The target was a FadR family transcriptional regulator from Actinomycetes, possibly a single domain of it.

Target sequence: MSALPKYRETQLKLRAYIAEHGLRAGDQLPPEAELAEVFGVGRLSLREAIKGLETVGVVRTRHGGGTYVEPFSFAPILENLPYAFQVEGRDLLNLLELRAALEEGLIARASEWIRRRDVEELRGIATAMGAEGCTPDEHAALDRRFHRRLYEPLDNPLVSQVIDLFWEMFNRLHRATVAQPSTPAELARMHLDIVDAVAAQSGEVEAMCRHFENIRTRL

Starting nanobody, numbered sequentially along the chain: QVQLQESGGGLVQPGGSLRLSCAASGFTISDYSMYWVRQAPEKGLEWVSTILGYSGETYYKDSVKGRFTVSRDNAKNTLYLQMNSLKPEDAAQYYCATNAGQDVPFSYRGQGTQVTVSS

This is the structural model for those sequences.
């Protein structure tokens, strides 16, 4: 072991314990007294280690006792984002390119699993964007839901969390600057083109690429 | 034949409530997204709310969020809009709409029901 502070060494031991015992999200850790004995550390040092892991979302202490392994979440990153990251026009373009790379890379795979029910829900969201009087904030919420829904057939909750991360970043920066907004009909067309491609099982990567190119020209 | 019939409009005072109904026939409302839209005199058609097919997830225009609730009764094949805390600016002809699987948005719409607020 390195010459780390004792609570850091204890955190490493606890992560190793979780991995070695195959503990998964929702599984309960042994009581603190037992873990302290197993690791050869004091109860205070163990408690500090557990608190630190709870802060970063690795574990959660439930009301009534017990410490449980948490599923992965971007929530801790999001809670600190406004203070650690200042996003301006260039940073907004960099975030868009990251989102574009993800969605352009995923759309063909997602399209293989998209069924009639998925197409109908996607069409519903895209159609709502085209209604007259849809405000920029209402559109942003529908856009977030559209892109999340598109990838739900992959059954990968991390994709959903990454989409939420991008929406939260754009929401916090939305009032900073926006190029000339499109009409509701134009916004709906951008999304309905994707829906048509996935329904046809053809041209979905190209439709997604055009979608992001349209967004780039407006930033 | 896809048909939509709105009802439940009327005259209410500001702060009052109404419940609109939309009876659907010719399709199963849970299979398709359904919409409420409204039109005030000499104004364009304005989106009010959406309920998605299958999941039933709902969306609202910001000005009605917290006051209006869209819902459906699949056994009766009927869509509802519960409107609370009504304001004069909510006065309009209200329509339910769907595309029923067509590519054209709002391919089907009823004749509407009038909501009048105050005076």
């Amino acid at each position: 072991m390195s010459a780390l502070p004792k609570y850091r060494e204890t955190q490493l031991k606890l992560r190793a314990y979780i991995a070695e015992h195959g503990l998964r999200a929702g599984d309960q850790l042994p009581p603190e007294a037992e873990l302290a004995e197993v690791f050869g550390v004091g109860r205070l040092s163990l408690r500090e280690a557990i608190k630190g892991l709870e802060t970063v979302g690795v574990v959660r202490t439930r009301h009534g006792g017990g410490t449980y392994v948490e599923p992965f979440s971007f929530a801790p990153i999001l809670e600190n984002l406004p203070y650690a990251f200042q996003v301006e026009g260039r940073d907004l373009l960099n975030l868009l390119e990251l989102r574009a790379a993800l969605e352009e890379g995923l759309i063909a795979r997602a399209s293989e699993w998209i069924r009639r029910r998925d197409v109908e829900e996607l069409r519903g969201i895209a159609t709502a964007m085209g209604a007259e009087g849809c405000t920029p904030d209402e559109h942003a919420a529908l856009d977030r839901r559209f892109h999340r829904r598109l990838y739900e057939p992959l059954d990968n909750p991390l994709v959903s969390q990454v989409i939420d991360l991008f929406w939260e970043m754009f929401n916090r920066l939305h009032r900073a600057t926006v190029a000339q907004p499109s009409t509701p009909a134009e916004l709906a067309r951008m999304h309905l083109d994707i829906v048509d491609a996935v329904a046809a099982q053809s041209g979905e990567v190209e439709a997604m690429c055009r979608h992001f190119e349209n967004i780039r020209t407006r930033l | 034949q896809v048909q939509l019939q709105e009802s439940g409009g009327g005259l209410v005072q500001p702060g009052g409530s109404l419940r609109l109904s939309c009876a659907a026939s010719g399709f199963t409302i849970s299979d398709y997204s359904m919409y409420w839209v409204r039109q005030a005199p000499e104004k364009g058609l304005e989106w009010v709310s959406t309920i998605l097919g299958y999941s039933g997830e709902t969306y609202y225009k910001d000005s009605v969020k917290g006051r209006f609730t869209v819902s459906r009764d699949n056994a009766k094949n009927t869509l509802y809009l519960q409107m609370n805390s009504l304001k004069p600016e909510d006065a309009a002809q209200y329509y339910c709409a769907t595309n029923a699987g067509q590519d054209v948005p709002f391919s089907y719409r009823g004749q509407g029901t009038q909501v009048t607020v105050s005076s």

All structures and binding outcomes here were computed predictions, and none was measured in an experiment.

The first variant put histidine in place of the binder's Tyr35, in CDR1, and was predicted to strengthen binding greatly. Tyrosine had rested against target Gly124 and Thr127 and hydrogen-bonded to the Gly124 backbone. Histidine kept the packing without that bond, so the contacts alone did not explain the gain, though a smaller ring may have fitted more easily against the helix. This variant became the baseline, the best design so far, on which further changes were made.

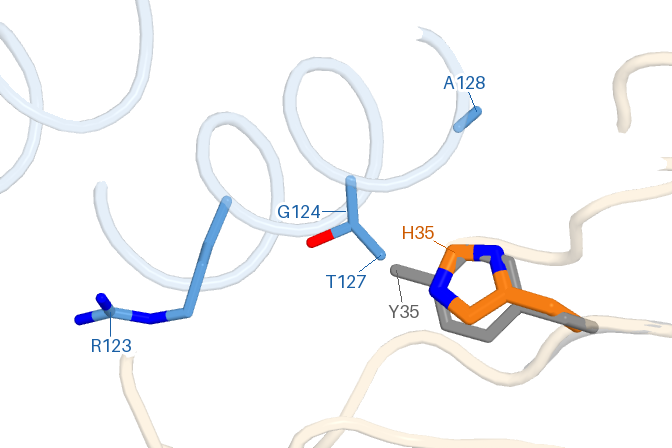
Histidine (orange) in place of Tyr35 (gray), with target Arg123, Gly124, Thr127 and Ala128 in blue. Dashes in these pictures mark polar contacts in a single prediction; only those that persist from model to model count as bonds in the text.

A binder with tyrosine in place of Leu52, leucine in place of Ser55 and serine in place of Asn99 scored far below the baseline. Leu52 had lain against target Glu121 and Ile125, while Ser55 had hydrogen-bonded to target Glu121 and Asn99 to target Thr127. The variant could not be placed reliably on the target, so crowding and lost hydrogen bonds were only possible causes.

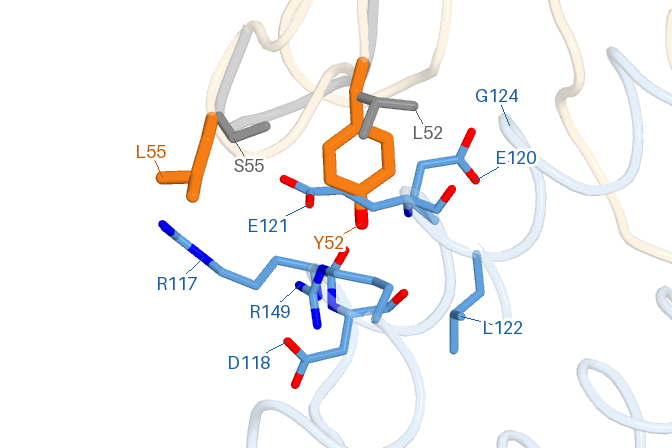
Tyrosine in place of Leu52 and leucine in place of Ser55, overlaid on the baseline pose near target Glu120, Glu121 and Gly124.

Asparagine in place of the binder's Ser33, in CDR1, was computed to be highly unfavorable. It kept serine's hydrogen bond to the backbone of target Glu120 and added contact with Gly124. However, the binder shifted: its Tyr32 lost packing against target Glu120, and its His35 against Gly124 and Thr127. The longer side chain probably lacked room so close to the helix.

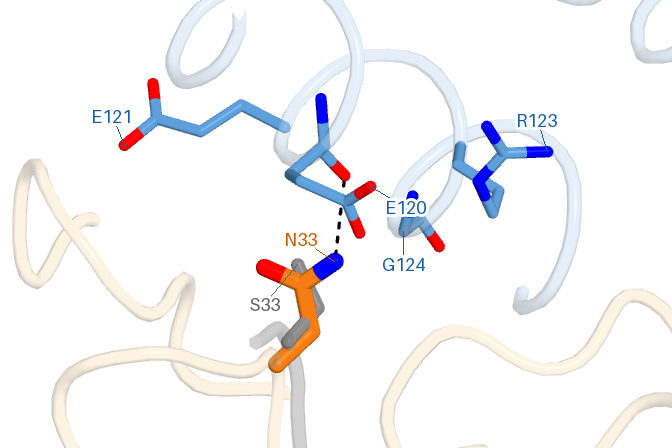
Asparagine in place of Ser33, beside target Glu120, Glu121, Arg123 and Gly124.

Asparagine in place of Tyr54, tryptophan in place of Glu57 and glutamate in place of Gly101 were together predicted to destabilize the complex severely. Binder Tyr54 had leaned on target Arg117, Glu57 had formed a salt bridge with target Arg145, and Gly101 had only grazed target Glu120 and Arg123. No dependable pose emerged. Tryptophan could not keep the salt bridge, but its share of the loss was unknown.

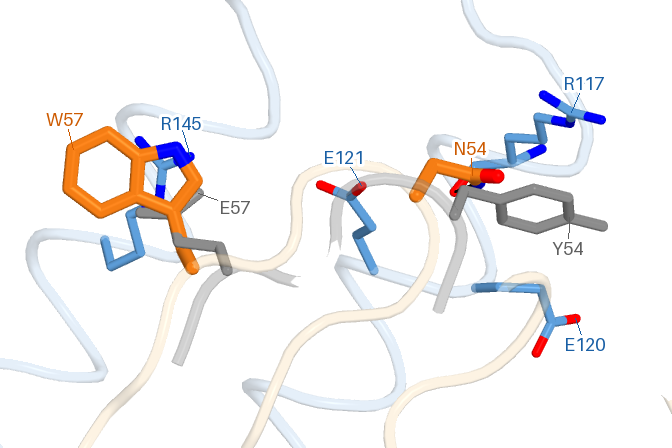
Asparagine in place of Tyr54 and tryptophan in place of Glu57, with target Arg117, Glu121 and Arg145.

Tyrosine in place of the binder's His35, with threonine in place of Asn99 in CDR3, was predicted to weaken binding greatly. Tyrosine regained its bond to the target's Gly124 backbone, while threonine lost asparagine's hydrogen bond to target Thr127. A backbone bond from binder Leu45 to target Glu132 also disappeared, as did a salt bridge from binder Asp103 to target Arg123. Undoing the first change probably accounted for part of the drop.

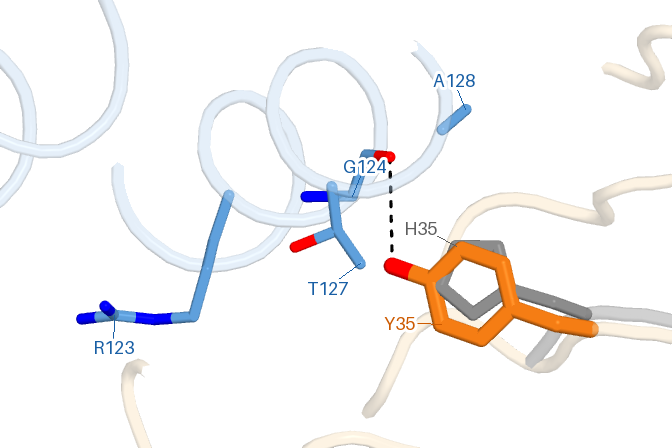
Tyrosine in place of His35, facing target Gly124, Thr127 and Ala128.

Tyrosine in place of His35, this time with aspartate in place of Asn99, scored below the baseline. Tyrosine lay against target Gly124 and Thr127. Aspartate kept the hydrogen bond to Thr127 but brought a negative charge near target Glu120, and binder Asp103 lost its salt bridge to target Arg189. The drop was smaller than with threonine, perhaps because aspartate preserved asparagine's shape and hydrogen bond.

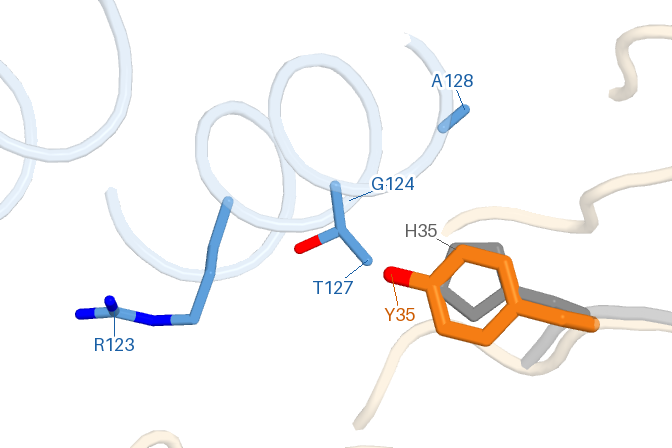
Tyrosine in place of His35, with target Arg123, Gly124 and Thr127.

Glutamate in place of Asp31, isoleucine in place of Leu52 and phenylalanine in place of Asn99 were predicted to impair binding severely. Binder Asp31 had hardly reached target Glu120, whereas Leu52 and Asn99 had both made close contacts. Isoleucine branches nearer the backbone than leucine, and a phenylalanine side chain cannot hydrogen-bond to target Thr127. Either could have mattered, but the variant's position was too uncertain to tell.

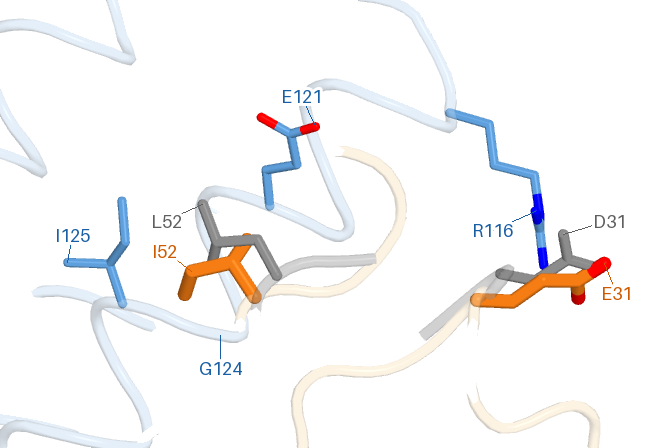
Isoleucine in place of Leu52 and glutamate in place of Asp31, with target Arg116, Glu121 and Ile125.

Tyrosine in place of Thr50, serine in place of Asp103 and histidine in place of Phe106 were computed to be favorable. In the binder's CDR2, Thr50 had only brushed target Ala128, while tyrosine covered both Ile125 and Ala128. In CDR3, serine gave up salt bridges to target Arg123 and Arg189 but removed a negative charge beside Asp196. Histidine kept contact with target Thr127 and lost Ala131.

Elsewhere, binder His35 gained a hydrogen bond to the target's Gly124 backbone and contact with Ala128. Binder Tyr54 gained a bond to target Arg117, and binder Tyr59 lost one to target Arg145. Fuller packing and less repulsion may both have helped. All three changes entered the baseline.

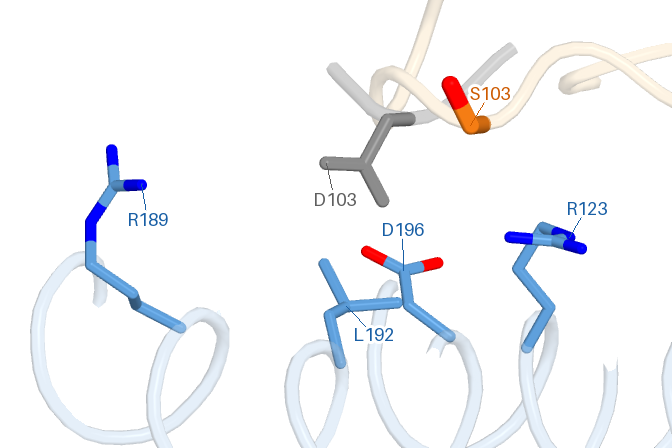
Serine in place of Asp103, among target Arg123, Arg189, Leu192 and Asp196.

Histidine in place of the binder's Leu52 scored far below the new baseline. Leucine had nestled against target Glu121 and Ile125, and with histidine no trustworthy arrangement of the complex was found. As a lone change, this showed the position to be sensitive, probably because a flat, polar ring suited that patch less well than an aliphatic side chain.

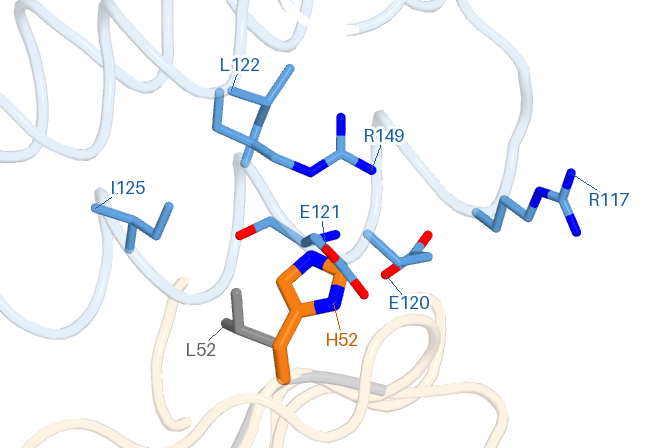
Histidine in place of Leu52, overlaid on the baseline pose near target Glu121, Leu122 and Ile125.

Serine in place of the binder's Tyr59, with phenylalanine in place of His106, was predicted to stabilize the complex. Tyrosine had touched target Leu142 and Arg145, whereas serine made no lasting contact. Phenylalanine recovered the packing against target Ala131. Binder Asn99 also gained packing against target Thr127, and binder Ser103 a hydrogen bond to target Asp196. The restored hydrophobic contact was a plausible contributor, although neither change was tried alone. Both were carried forward.

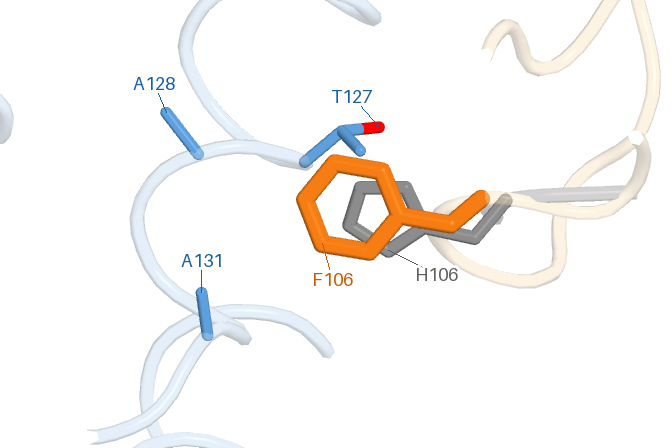
Phenylalanine in place of His106, beside target Thr127, Ala128 and Ala131.

In the binder's CDR1, asparagine in place of Asp31 and glutamine in place of Tyr32 left predicted binding about the same. Position 31 stayed at the margin, and glutamine lost tyrosine's hydrogen bond to target Arg116 and most of its contact with Glu120. New contacts from binder Ser33 and Tyr54 to target Glu120 may have compensated. The baseline was kept.

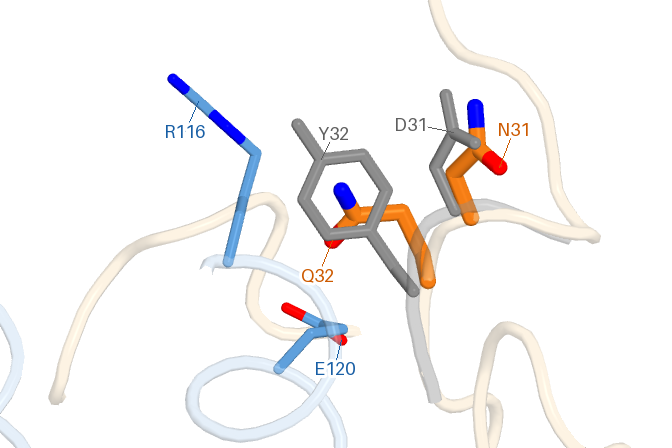
Glutamine in place of Tyr32 and asparagine in place of Asp31, with target Arg116 and Glu120.

Glutamate in place of the binder's Tyr54 scored about level with the baseline and was not adopted. Tyrosine had packed against and hydrogen-bonded to target Arg117 and Glu121. Glutamate exchanged all of this for a salt bridge with Arg117, apparently an even trade.

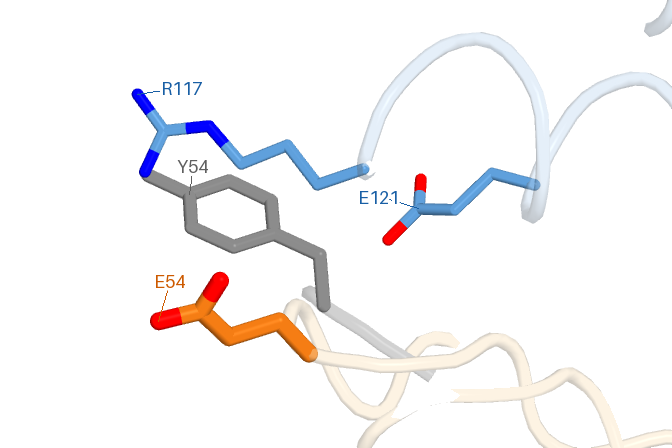
Glutamate in place of Tyr54, near target Arg117 and Glu121.

Phenylalanine in place of Tyr32, histidine in place of Tyr54 and serine in place of Pro105 were computed to be roughly neutral. The two rings still lay against target Glu120 and Arg117, respectively, but without their hydrogen bonds, and serine lost proline's packing against target Thr127 and Leu192. Binder His35 and Ser103 lost hydrogen bonds too. Added packing by binder Trp47, Leu52 and Val104 may have offset these losses. The baseline stood.

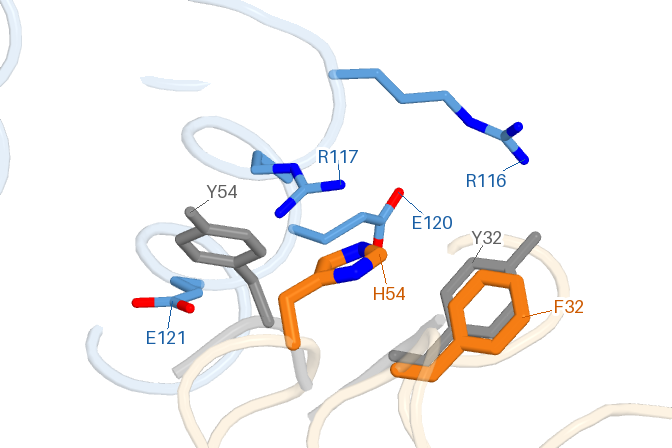
Histidine in place of Tyr54 and phenylalanine in place of Tyr32, with target Arg116, Arg117 and Glu120.

Arginine in place of both Tyr32 and Tyr50, with threonine in place of Ser103, was predicted to weaken binding sharply. Those binder residues had contacted, among others, target Arg116, Ile125 and Asp196, respectively, and the variant had no reliable pose. Positive charge near Arg116 or over the nonpolar Ile125 and Ala128 may have been costly.

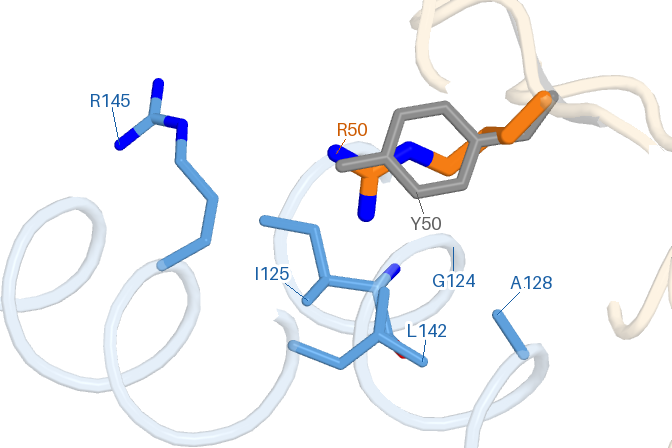
Arginine in place of Tyr50, overlaid on the baseline pose near target Ile125, Ala128 and Arg145.

A binder with tryptophan in place of Tyr50, histidine in place of Ser103 and glutamate in place of Phe106 scored far below the baseline. Its placement was too uncertain to yield contacts. Two changes added bulk where the binder already met the target, and the third put a charge where phenylalanine had covered target Thr127 and Ala131. Any of them could have been responsible.

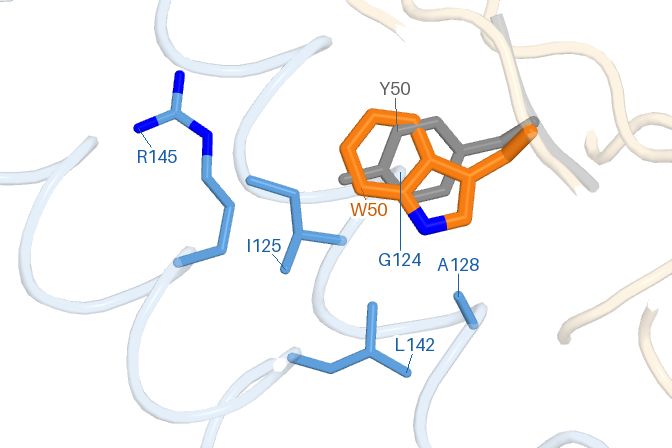
Tryptophan in place of Tyr50, with target Ile125, Ala128, Leu142 and Arg145.

Aspartate in place of both Ser33 and Ser103, with arginine in place of Gly56, was computed to be strongly unfavorable. Binder Asp33 bonded to the target backbone at Gly124 instead of Glu120, while binder His35 lost its own bond to Gly124. Arginine just reached target Glu121, where glycine had made no stable contact. Binder Asp103 regained a salt bridge with target Arg123 but replaced a hydrogen bond to Asp196 with a close pairing of like charges. Crowding at 33 and repulsion at 103 were both plausible causes.

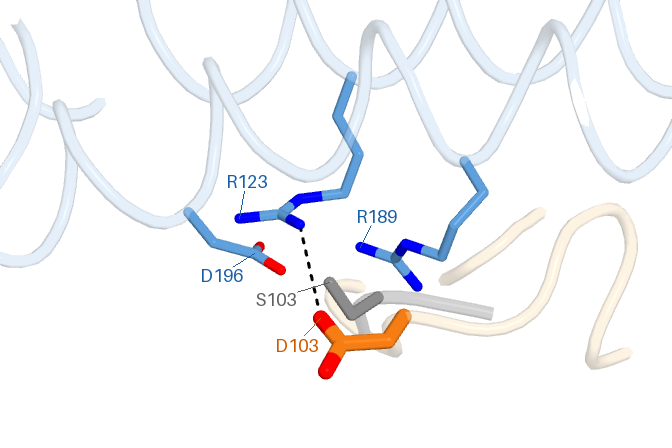
Aspartate in place of Ser103, among target Arg123, Arg189 and Asp196.

Arginine in place of the binder's Tyr54 and aspartate in place of Asn99 made little difference to predicted binding. Arginine lost tyrosine's contacts with target Arg117 and only skimmed Glu121. Aspartate reproduced asparagine's packing against target Arg123 and Thr127 and its hydrogen bond to Thr127. New contacts from binder Ser103 to target Arg123 and Leu192 may have balanced the loss. Neither change was kept.

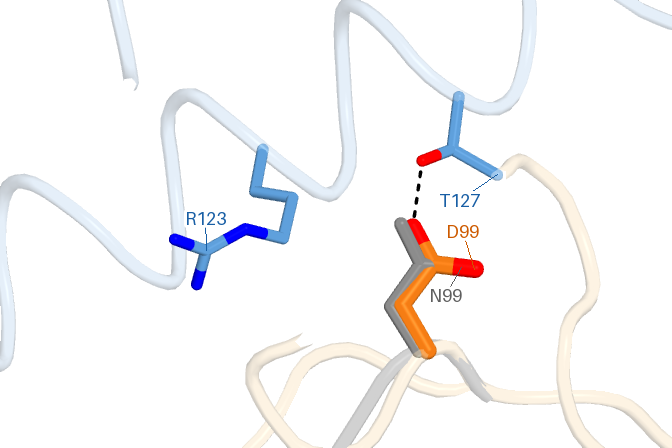
Aspartate in place of Asn99, beside target Arg123 and Thr127.

The best design overall carried histidine in place of Tyr35, tyrosine in place of Thr50, serine in place of Tyr59 and serine in place of Asp103. It scored far above the starting nanobody, and its interface was predicted with confidence.

Final sequence: QVQLQESGGGLVQPGGSLRLSCAASGFTISDYSMHWVRQAPEKGLEWVSYILGYSGETSYKDSVKGRFTVSRDNAKNTLYLQMNSLKPEDAAQYYCATNAGQSVPFSYRGQGTQVTVSS

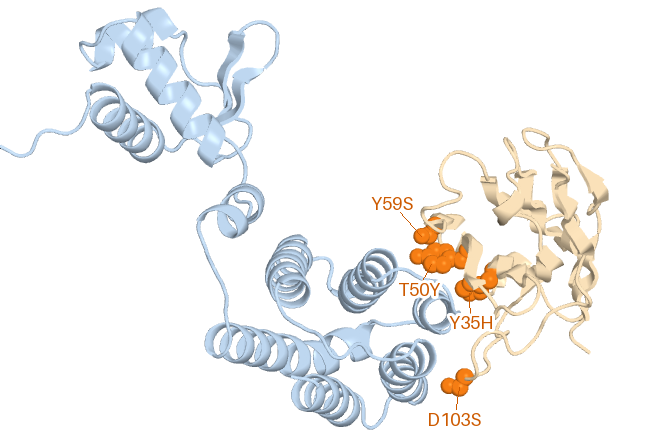
The final complex, with the target pale blue, the binder pale orange and side chains that differ from the start as orange spheres.

The predictions favored a binder that fitted closely along the target helix from Arg116 to Ala128. On the binder, that meant a small serine at 33 and histidine rather than tyrosine at 35, both near the helix backbone. Binder Leu52 and Tyr50 covered the nonpolar patch around target Ile125 and Ala128, and binder Phe106 covered target Thr127 and Ala131. Hydrogen bonds ran from binder Ser55, Asn99 and Ser103 to target Glu121, Thr127 and Asp196, respectively, and salt bridges from binder Glu57 and Lys61 to target Arg145 and Glu138, though none of these polar residues was changed alone.

Binder position 54 accepted several side chains, and 31, 32 and 105 tolerated some changes in combination, as did 99 with aspartate. The clearest things to avoid were extra bulk at 33 or 35 and a polar ring at 52. Combined changes argued, less firmly, against charge at 50 or 106, an acid at 103, and side chains at 99 that lost the hydrogen bond to target Thr127.